The binder covers a largely helical face of a tetratricopeptide repeat protein, with charged side chains toward one end and leucines, valines and a tyrosine toward the other. It is a 79-residue minibinder that meets this face with two helices. All structures and binding effects here come from computation, not from measurement.

Target sequence: CRRYMMSTEHTDADAFIKEGVLFAGREDFDTAIECFTDALKLDPNDASAYKWRGDAYRSKGDYDRAIADYTQAIKLDPNDADTKRLLVLVYSRRGGAYVIKGDYDGAVADLTHG

Starting binder sequence: ESEKARELKKKLKKVAKSNIKSAEALEKKLAEAEDLSGSDDPDAREELEKALEEIEDATPELRGIRKELLELAKLLAAQ

A model of the two together, with the target as the first chain:
Amino acid sequence: CRRYMMSTEHTDADAFIKEGVLFAGREDFDTAIECFTDALKLDPNDASAYKWRGDAYRSKGDYDRAIADYTQAIKLDPNDADTKRLLVLVYSRRGGAYVIKGDYDGAVADLTHG
Amino acid sequence: ESEKARELKKKLKKVAKSNIKSAEALEKKLAEAEDLSGSDDPDAREELEKALEEIEDATPELRGIRKELLELAKLLAAQ
């Protein structure tokens, strides 16, 4: 992500998050994830950065990693109703995918997280 | 496997597709609401209120679809 931080040598976690959000808005989720990961290297306790990276993983269909990131975001900020709602939605999507694959035990586990 | 089990699996896949579409639509509305909430434009504020109302209306529908999907999945997992 640093290669997109033009003309400044001062890069903090917030700068990486801002760039990640811009790339996510362009649907460049791989670059967005790189930016959010760099933010988390600087501040591993940033609940918002986990939420943003989870959003990007979810948009790519990587529900496993989205769930992991949303879970960590909620652990860091247990009062974030929006992230809790997103986690339930991602479990719903993975549960539906498990149904289509015929993995009914996996589907039940995911769909119960609501 | 009985004919009843085959019909149940067919219904379950139909409900699963409906669940995925409904969740995806709600996710898009949440993203729209988030984008609108960052704007000072009075028109964007009115659009935000509309988006929030659509989210409120869609949430019980998705919850119902998820309940049906869970009940059907439990029946098939028990076999």

Each candidate mutates the parent sequence, meaning the best binder so far.

Once Glu24Met is introduced in helix 1, the predicted interaction with the target strengthens. Glutamate forms a salt bridge with target Arg93, while methionine simply lies against it. Nonpolar contact may be more useful here because binder Glu27 already pairs with that arginine. Met24 is carried forward.

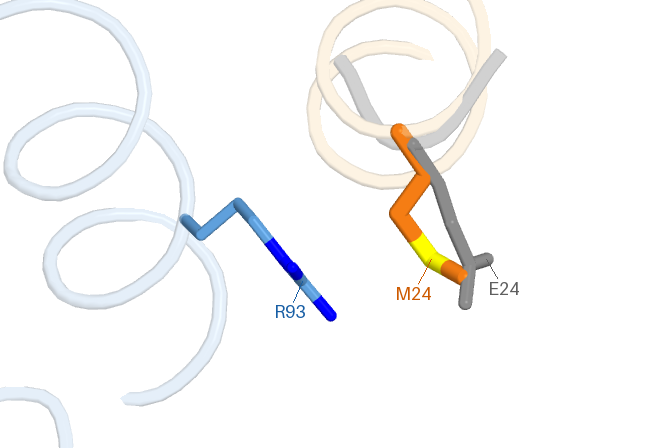
Glu24Met beside target Arg93, with the old side chain gray, the new one orange and target residues blue. Dashes in these pictures mark polar contacts in a single prediction; some don't hold up in repeat predictions, and the text doesn't count them.

Predicted binding after Leu26Glu, in helix 1, is weaker. Glutamate still touches target Leu89 and adds a salt bridge to Arg85, which apparently does not repay placing a charge against leucine. Leu26 stays.

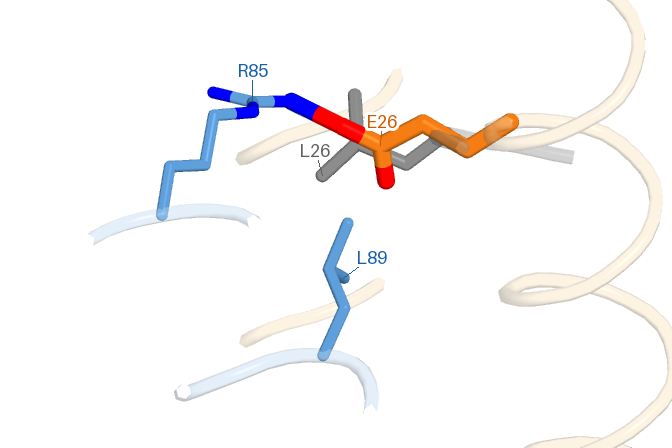
Leu26Glu with target Arg85 and Leu89.

The computed affinity of the Asn19Leu candidate, set against the parent sequence, comes out far ahead. This helix 1 position trades a hydrogen bond to the backbone of target Ser92 for packing against that residue. Binder Ala16 also gains target Ile100, and binder Ala23 and Leu62 gain target Leu89, suggesting a snugger overall fit. Leu19 is kept.

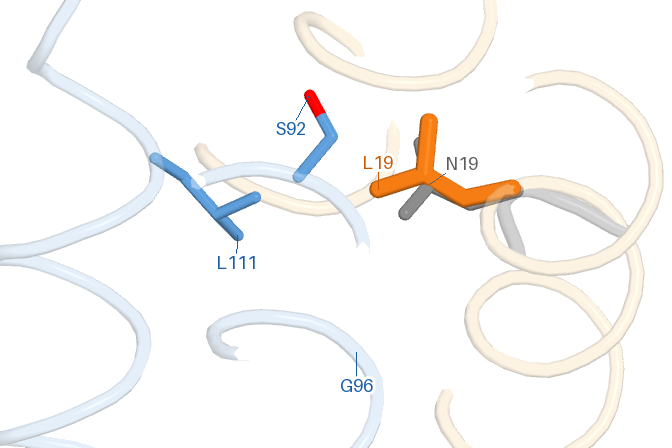
Asn19Leu with target Ser92, Gly96 and Leu111.

Note on Leu69Lys, in helix 2: it greatly weakens predicted affinity. Leucine rests against target Val99 and Leu111, and burying a charge there is probably costly. The variant cannot be placed reliably, so its contacts are unknown. Leu69 stays.

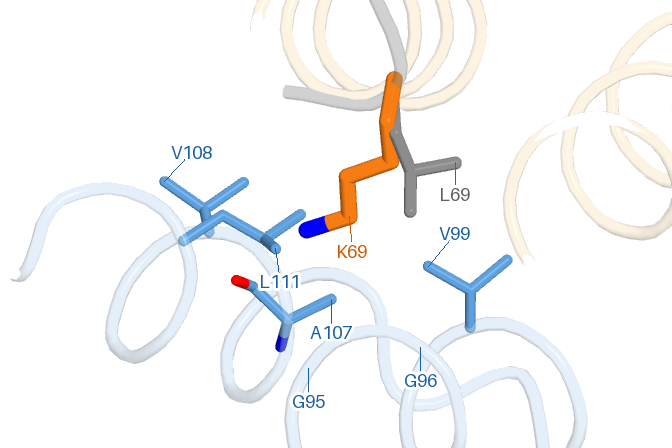
Leu69Lys laid onto the earlier design's pose, with target Gly95, Gly96, Val99, Ala107, Val108 and Leu111.

Once Leu69Trp is introduced, the modelled interaction weakens sharply. Again no trustworthy binding arrangement emerges. Tryptophan is hydrophobic but much larger than leucine, so the space by target Val99 and Leu111 seems to limit size too. The mutation is dropped.

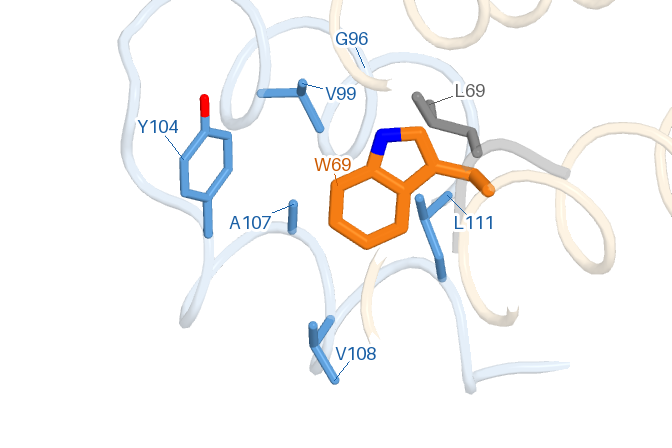
Leu69Trp with target Gly96, Val99, Tyr104, Ala107, Val108 and Leu111.

Binding after Leu19Ile is predicted to be weaker. Both isomers touch target Ser92, and binder Arg66 even gains hydrogen bonds, so the contacts do not explain the loss. Isoleucine's branch near the backbone may fit this helical site less well. Leu19 remains.

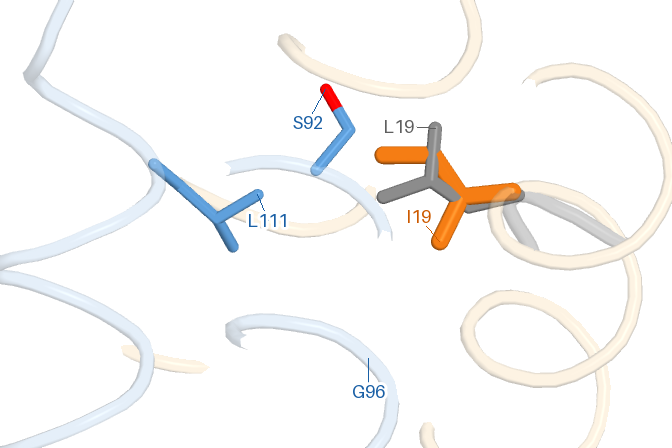
Leu19Ile with target Ser92, Gly96 and Leu111.

The candidate combining Ile20Leu, Leu70Glu and Lys74Arg comes out behind the parent sequence in computed affinity. In helix 1, residue 20 leaves target Gly96 and only grazes Arg93. In helix 2, Glu70 keeps target Leu111 and Thr112 but loses Val108, which residue 74 still touches. Reduced nonpolar packing is a plausible cause, though no single mutation can be blamed. None is kept.

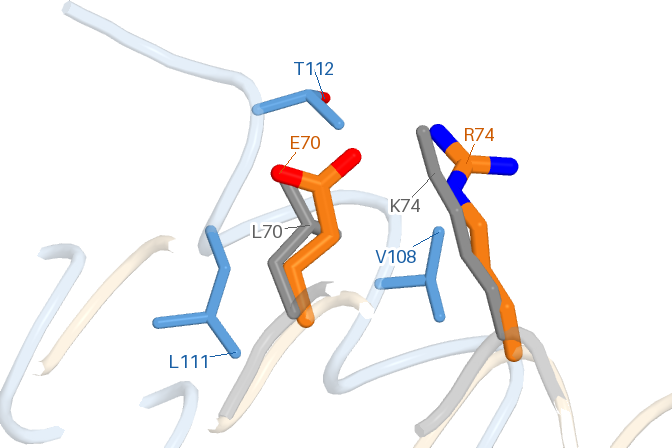
Leu70Glu and Lys74Arg with target Val108, Leu111 and Thr112.

Note on Arg66Met, in helix 2: it lowers expected affinity. The side chain shifts from target Leu111 to Val88, and contacts elsewhere with target Leu89 and Tyr104 are lost, so arginine may help seat the binder. Arg66 stays.

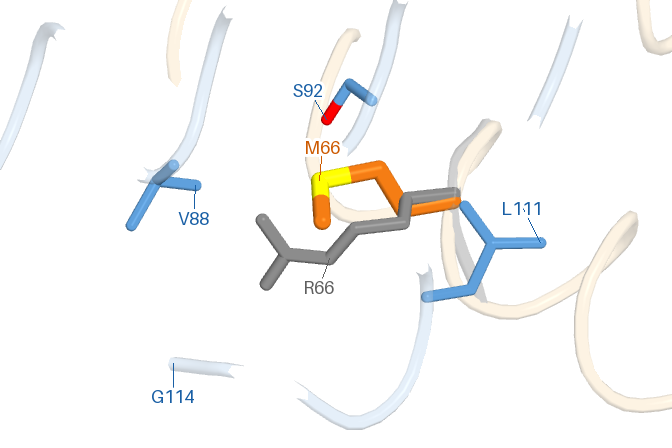
Arg66Met with target Val88, Ser92, Leu111 and Gly114.

Once Ala77Ser is introduced near the end of helix 2, the predicted interaction persists about unaltered. Serine keeps the contact with target Tyr104 and adds a hydrogen bond to Asp105, perhaps merely replacing bonds to water. The parent sequence stands.

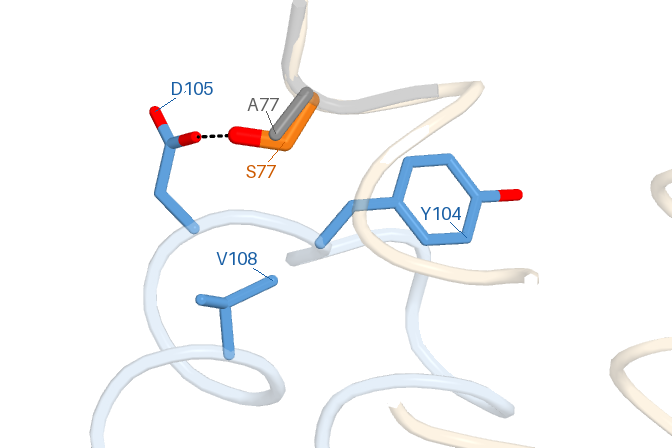
Ala77Ser with target Tyr104, Asp105 and Val108.

Modelled binding after Ser37Arg, Leu62Phe and Ala73Ile is stronger. In helix 1, Arg37 forms a salt bridge with target Asp82, where serine has no steady partner. In helix 2, Phe62 extends leucine's contact with target Leu89 to Val88 and Ser92, and Ile73 settles against target Tyr104 and Val108, which alanine hardly reaches. Binder Lys74 and Ala77 lose their contacts. Charge pairing and fuller packing may both help, but their shares cannot be separated. All three mutations are carried forward.

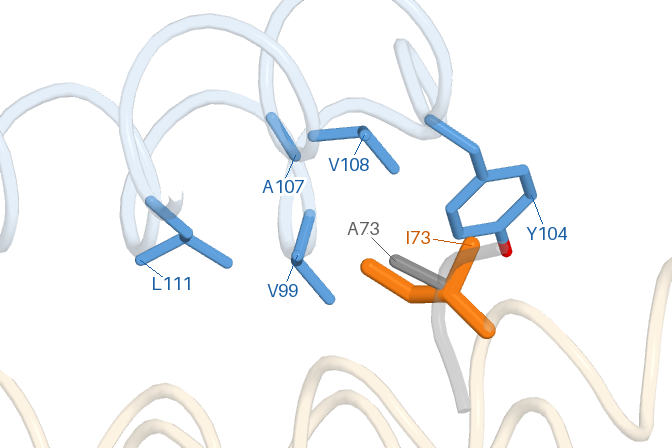
Ala73Ile with target Val99, Tyr104, Ala107, Val108 and Leu111.

The predicted affinity of the Lys13Val candidate comes out even with the new parent sequence. Lysine in helix 1 brushes target Val99 and Ile100, and valine sits more firmly on Ile100, possibly too near the rim to matter. Lys13 stays.

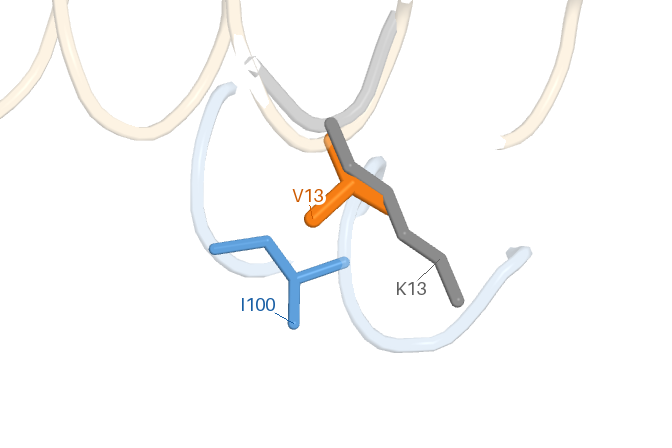
Lys13Val with target Ile100.

Note on Glu34Gln, Asp40Lys and Ala58Ser: together they leave computed affinity about as is. In helix 1, Gln34 turns a salt bridge with target Lys51 into a hydrogen bond and removes a like charge near target Asp55, effects that may cancel. Binder positions 40, in the loop, and 58, in helix 2, have no lasting contact before or after. The set is not adopted.

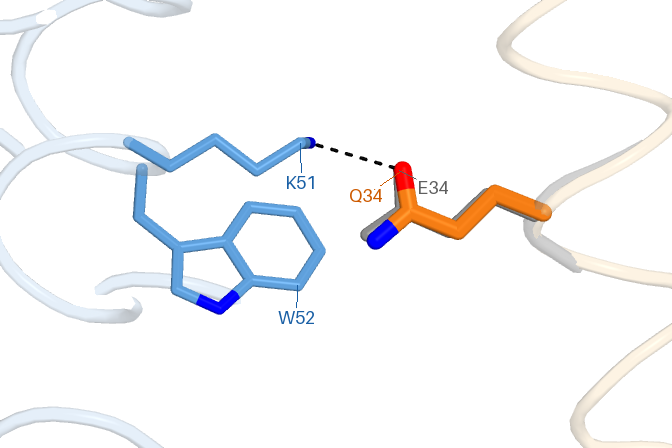
Glu34Gln with target Lys51 and Trp52.

Once Leu30Ile is introduced in helix 1, the modelled interaction is essentially unchanged. Isoleucine retains target Arg85 and Leu86 and adds Asp82, while binder Glu34 and Arg37 approach like charges, which may offset any gain. Leu30 stays.

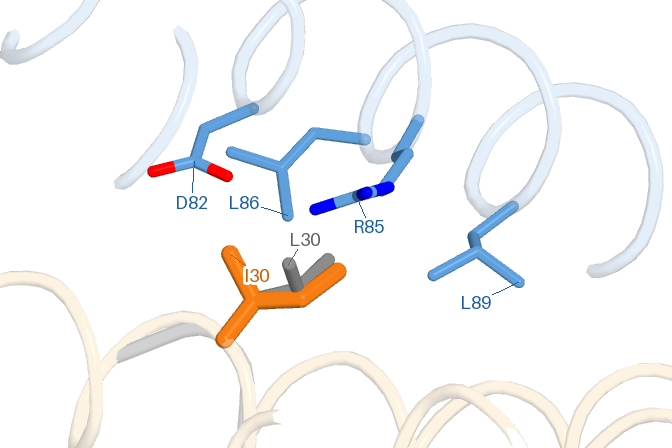
Leu30Ile with target Asp82, Arg85, Leu86 and Leu89.

Expected binding after Leu30Tyr is about the same. The ring reaches target Asp82 and Leu89 as well as Arg85 and Leu86. This partly polar patch seems to accept several shapes without rewarding extra bulk. Leucine is again retained.

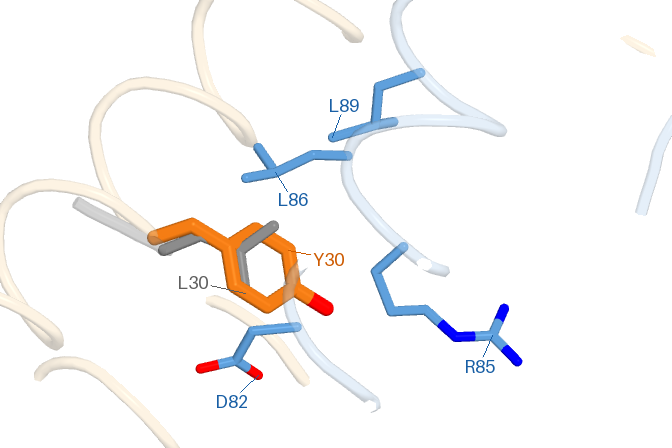
Leu30Tyr with target Asp82, Arg85, Leu86 and Leu89.

Set against the parent sequence, the Leu70Phe candidate comes out level in predicted affinity. Phenylalanine holds target Val108 and Thr112 but gives up Leu111, so hydrophobic cover may matter more here than exact shape. Leu70 stays.

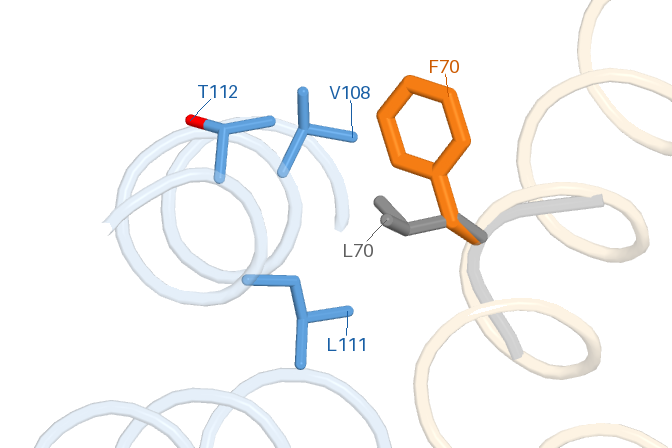
Leu70Phe with target Val108, Leu111 and Thr112.

Note on Leu12Val, Ile20Asp and Glu27Tyr, all in helix 1: the combination weakens predicted affinity. The shorter Val12 keeps target Val99 but loses Tyr104. Asp20 leaves target Gly96 for a salt bridge with Arg93. Tyr27 forfeits salt bridges to target Arg58 and Arg93, while gaining Leu86 and a hydrogen bond to the Val90 backbone. Any of these losses could be responsible, and the set is dropped.

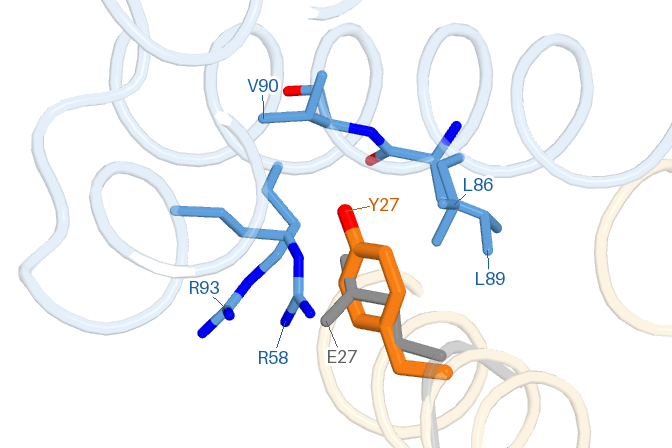
Glu27Tyr with target Arg58, Leu86, Leu89, Val90 and Arg93.

Once Leu69Lys is introduced into the current parent sequence, the computed interaction weakens greatly. Lysine gives up target Val99 and Leu111 and only skims Ser92, Gly95 and Gly96, while binder Leu70 loses target Val108. Even with Phe62 and Ile73 in the binder, this site appears to reject a charge. Leu69 stays.

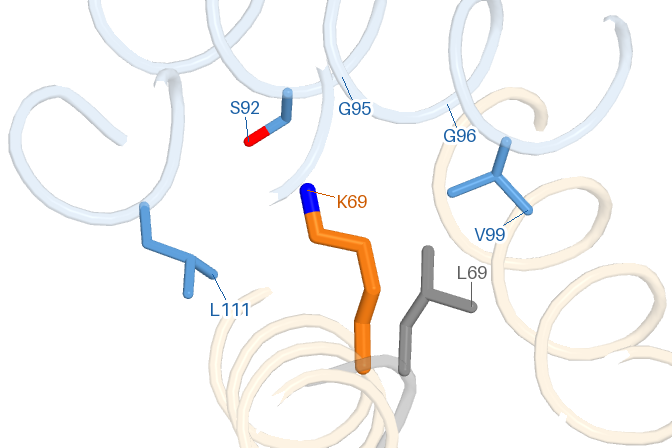
Leu69Lys with target Ser92, Gly95, Gly96, Val99 and Leu111.

Predicted binding after Ala25Gly, Leu30Ile and Phe62Val is about the same. Position 25 in helix 1 has no steady contact either way, and Ile30 keeps target Arg85 and Leu86. Val62 loses target Val88 and Ser92 and scarcely reaches Leu89, which suggests that the ring is dispensable, at least in this combination. The parent sequence stands.

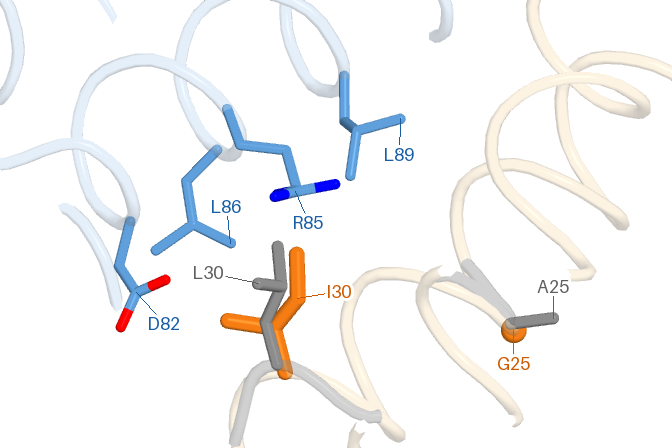
Leu30Ile and Ala25Gly with target Asp82, Arg85, Leu86 and Leu89.

The best design overall carries Asn19Leu, Glu24Met, Ser37Arg, Leu62Phe and Ala73Ile. It is predicted to bind far better than the start, and its interface is modelled with confidence.

Final binder sequence: ESEKARELKKKLKKVAKSLIKSAMALEKKLAEAEDLRGSDDPDAREELEKALEEIEDATPEFRGIRKELLELIKLLAAQ

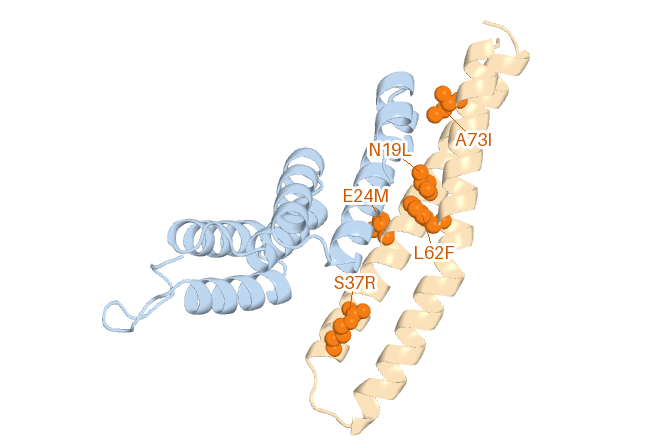
The final complex, with the target pale blue, the binder pale orange and side chains that differ from the start as orange spheres.

The predictions favor a binder with a well-fitted nonpolar center. The clearest preferences are leucine at binder position 19, against target Ser92, and leucine at 69, against target Val99 and Leu111. Around them, binder Leu12, Ala16, Ile20, Leu70, Ile73 and Leu76 cover the target surface formed by Gly96, Val99, Tyr104 and Val108, although their individual contributions are not established. Leucine at 26 suits target Leu89, methionine at 24 suits target Arg93, and arginine is preferred to methionine at 66.

At the charged end, the favored design pairs binder Glu27 with target Arg58 and Arg93, and binder Arg37 with target Asp82, though both positions are varied only alongside others. Binder positions 13, 30 and 77 tolerate the substitutions tried, and 70 accepts phenylalanine. The predictions argue against lysine or tryptophan at 69, asparagine or isoleucine at 19, and glutamate at 26, and they do not reliably reward a new salt bridge or hydrogen bond, especially one that replaces a hydrophobic side chain already in contact.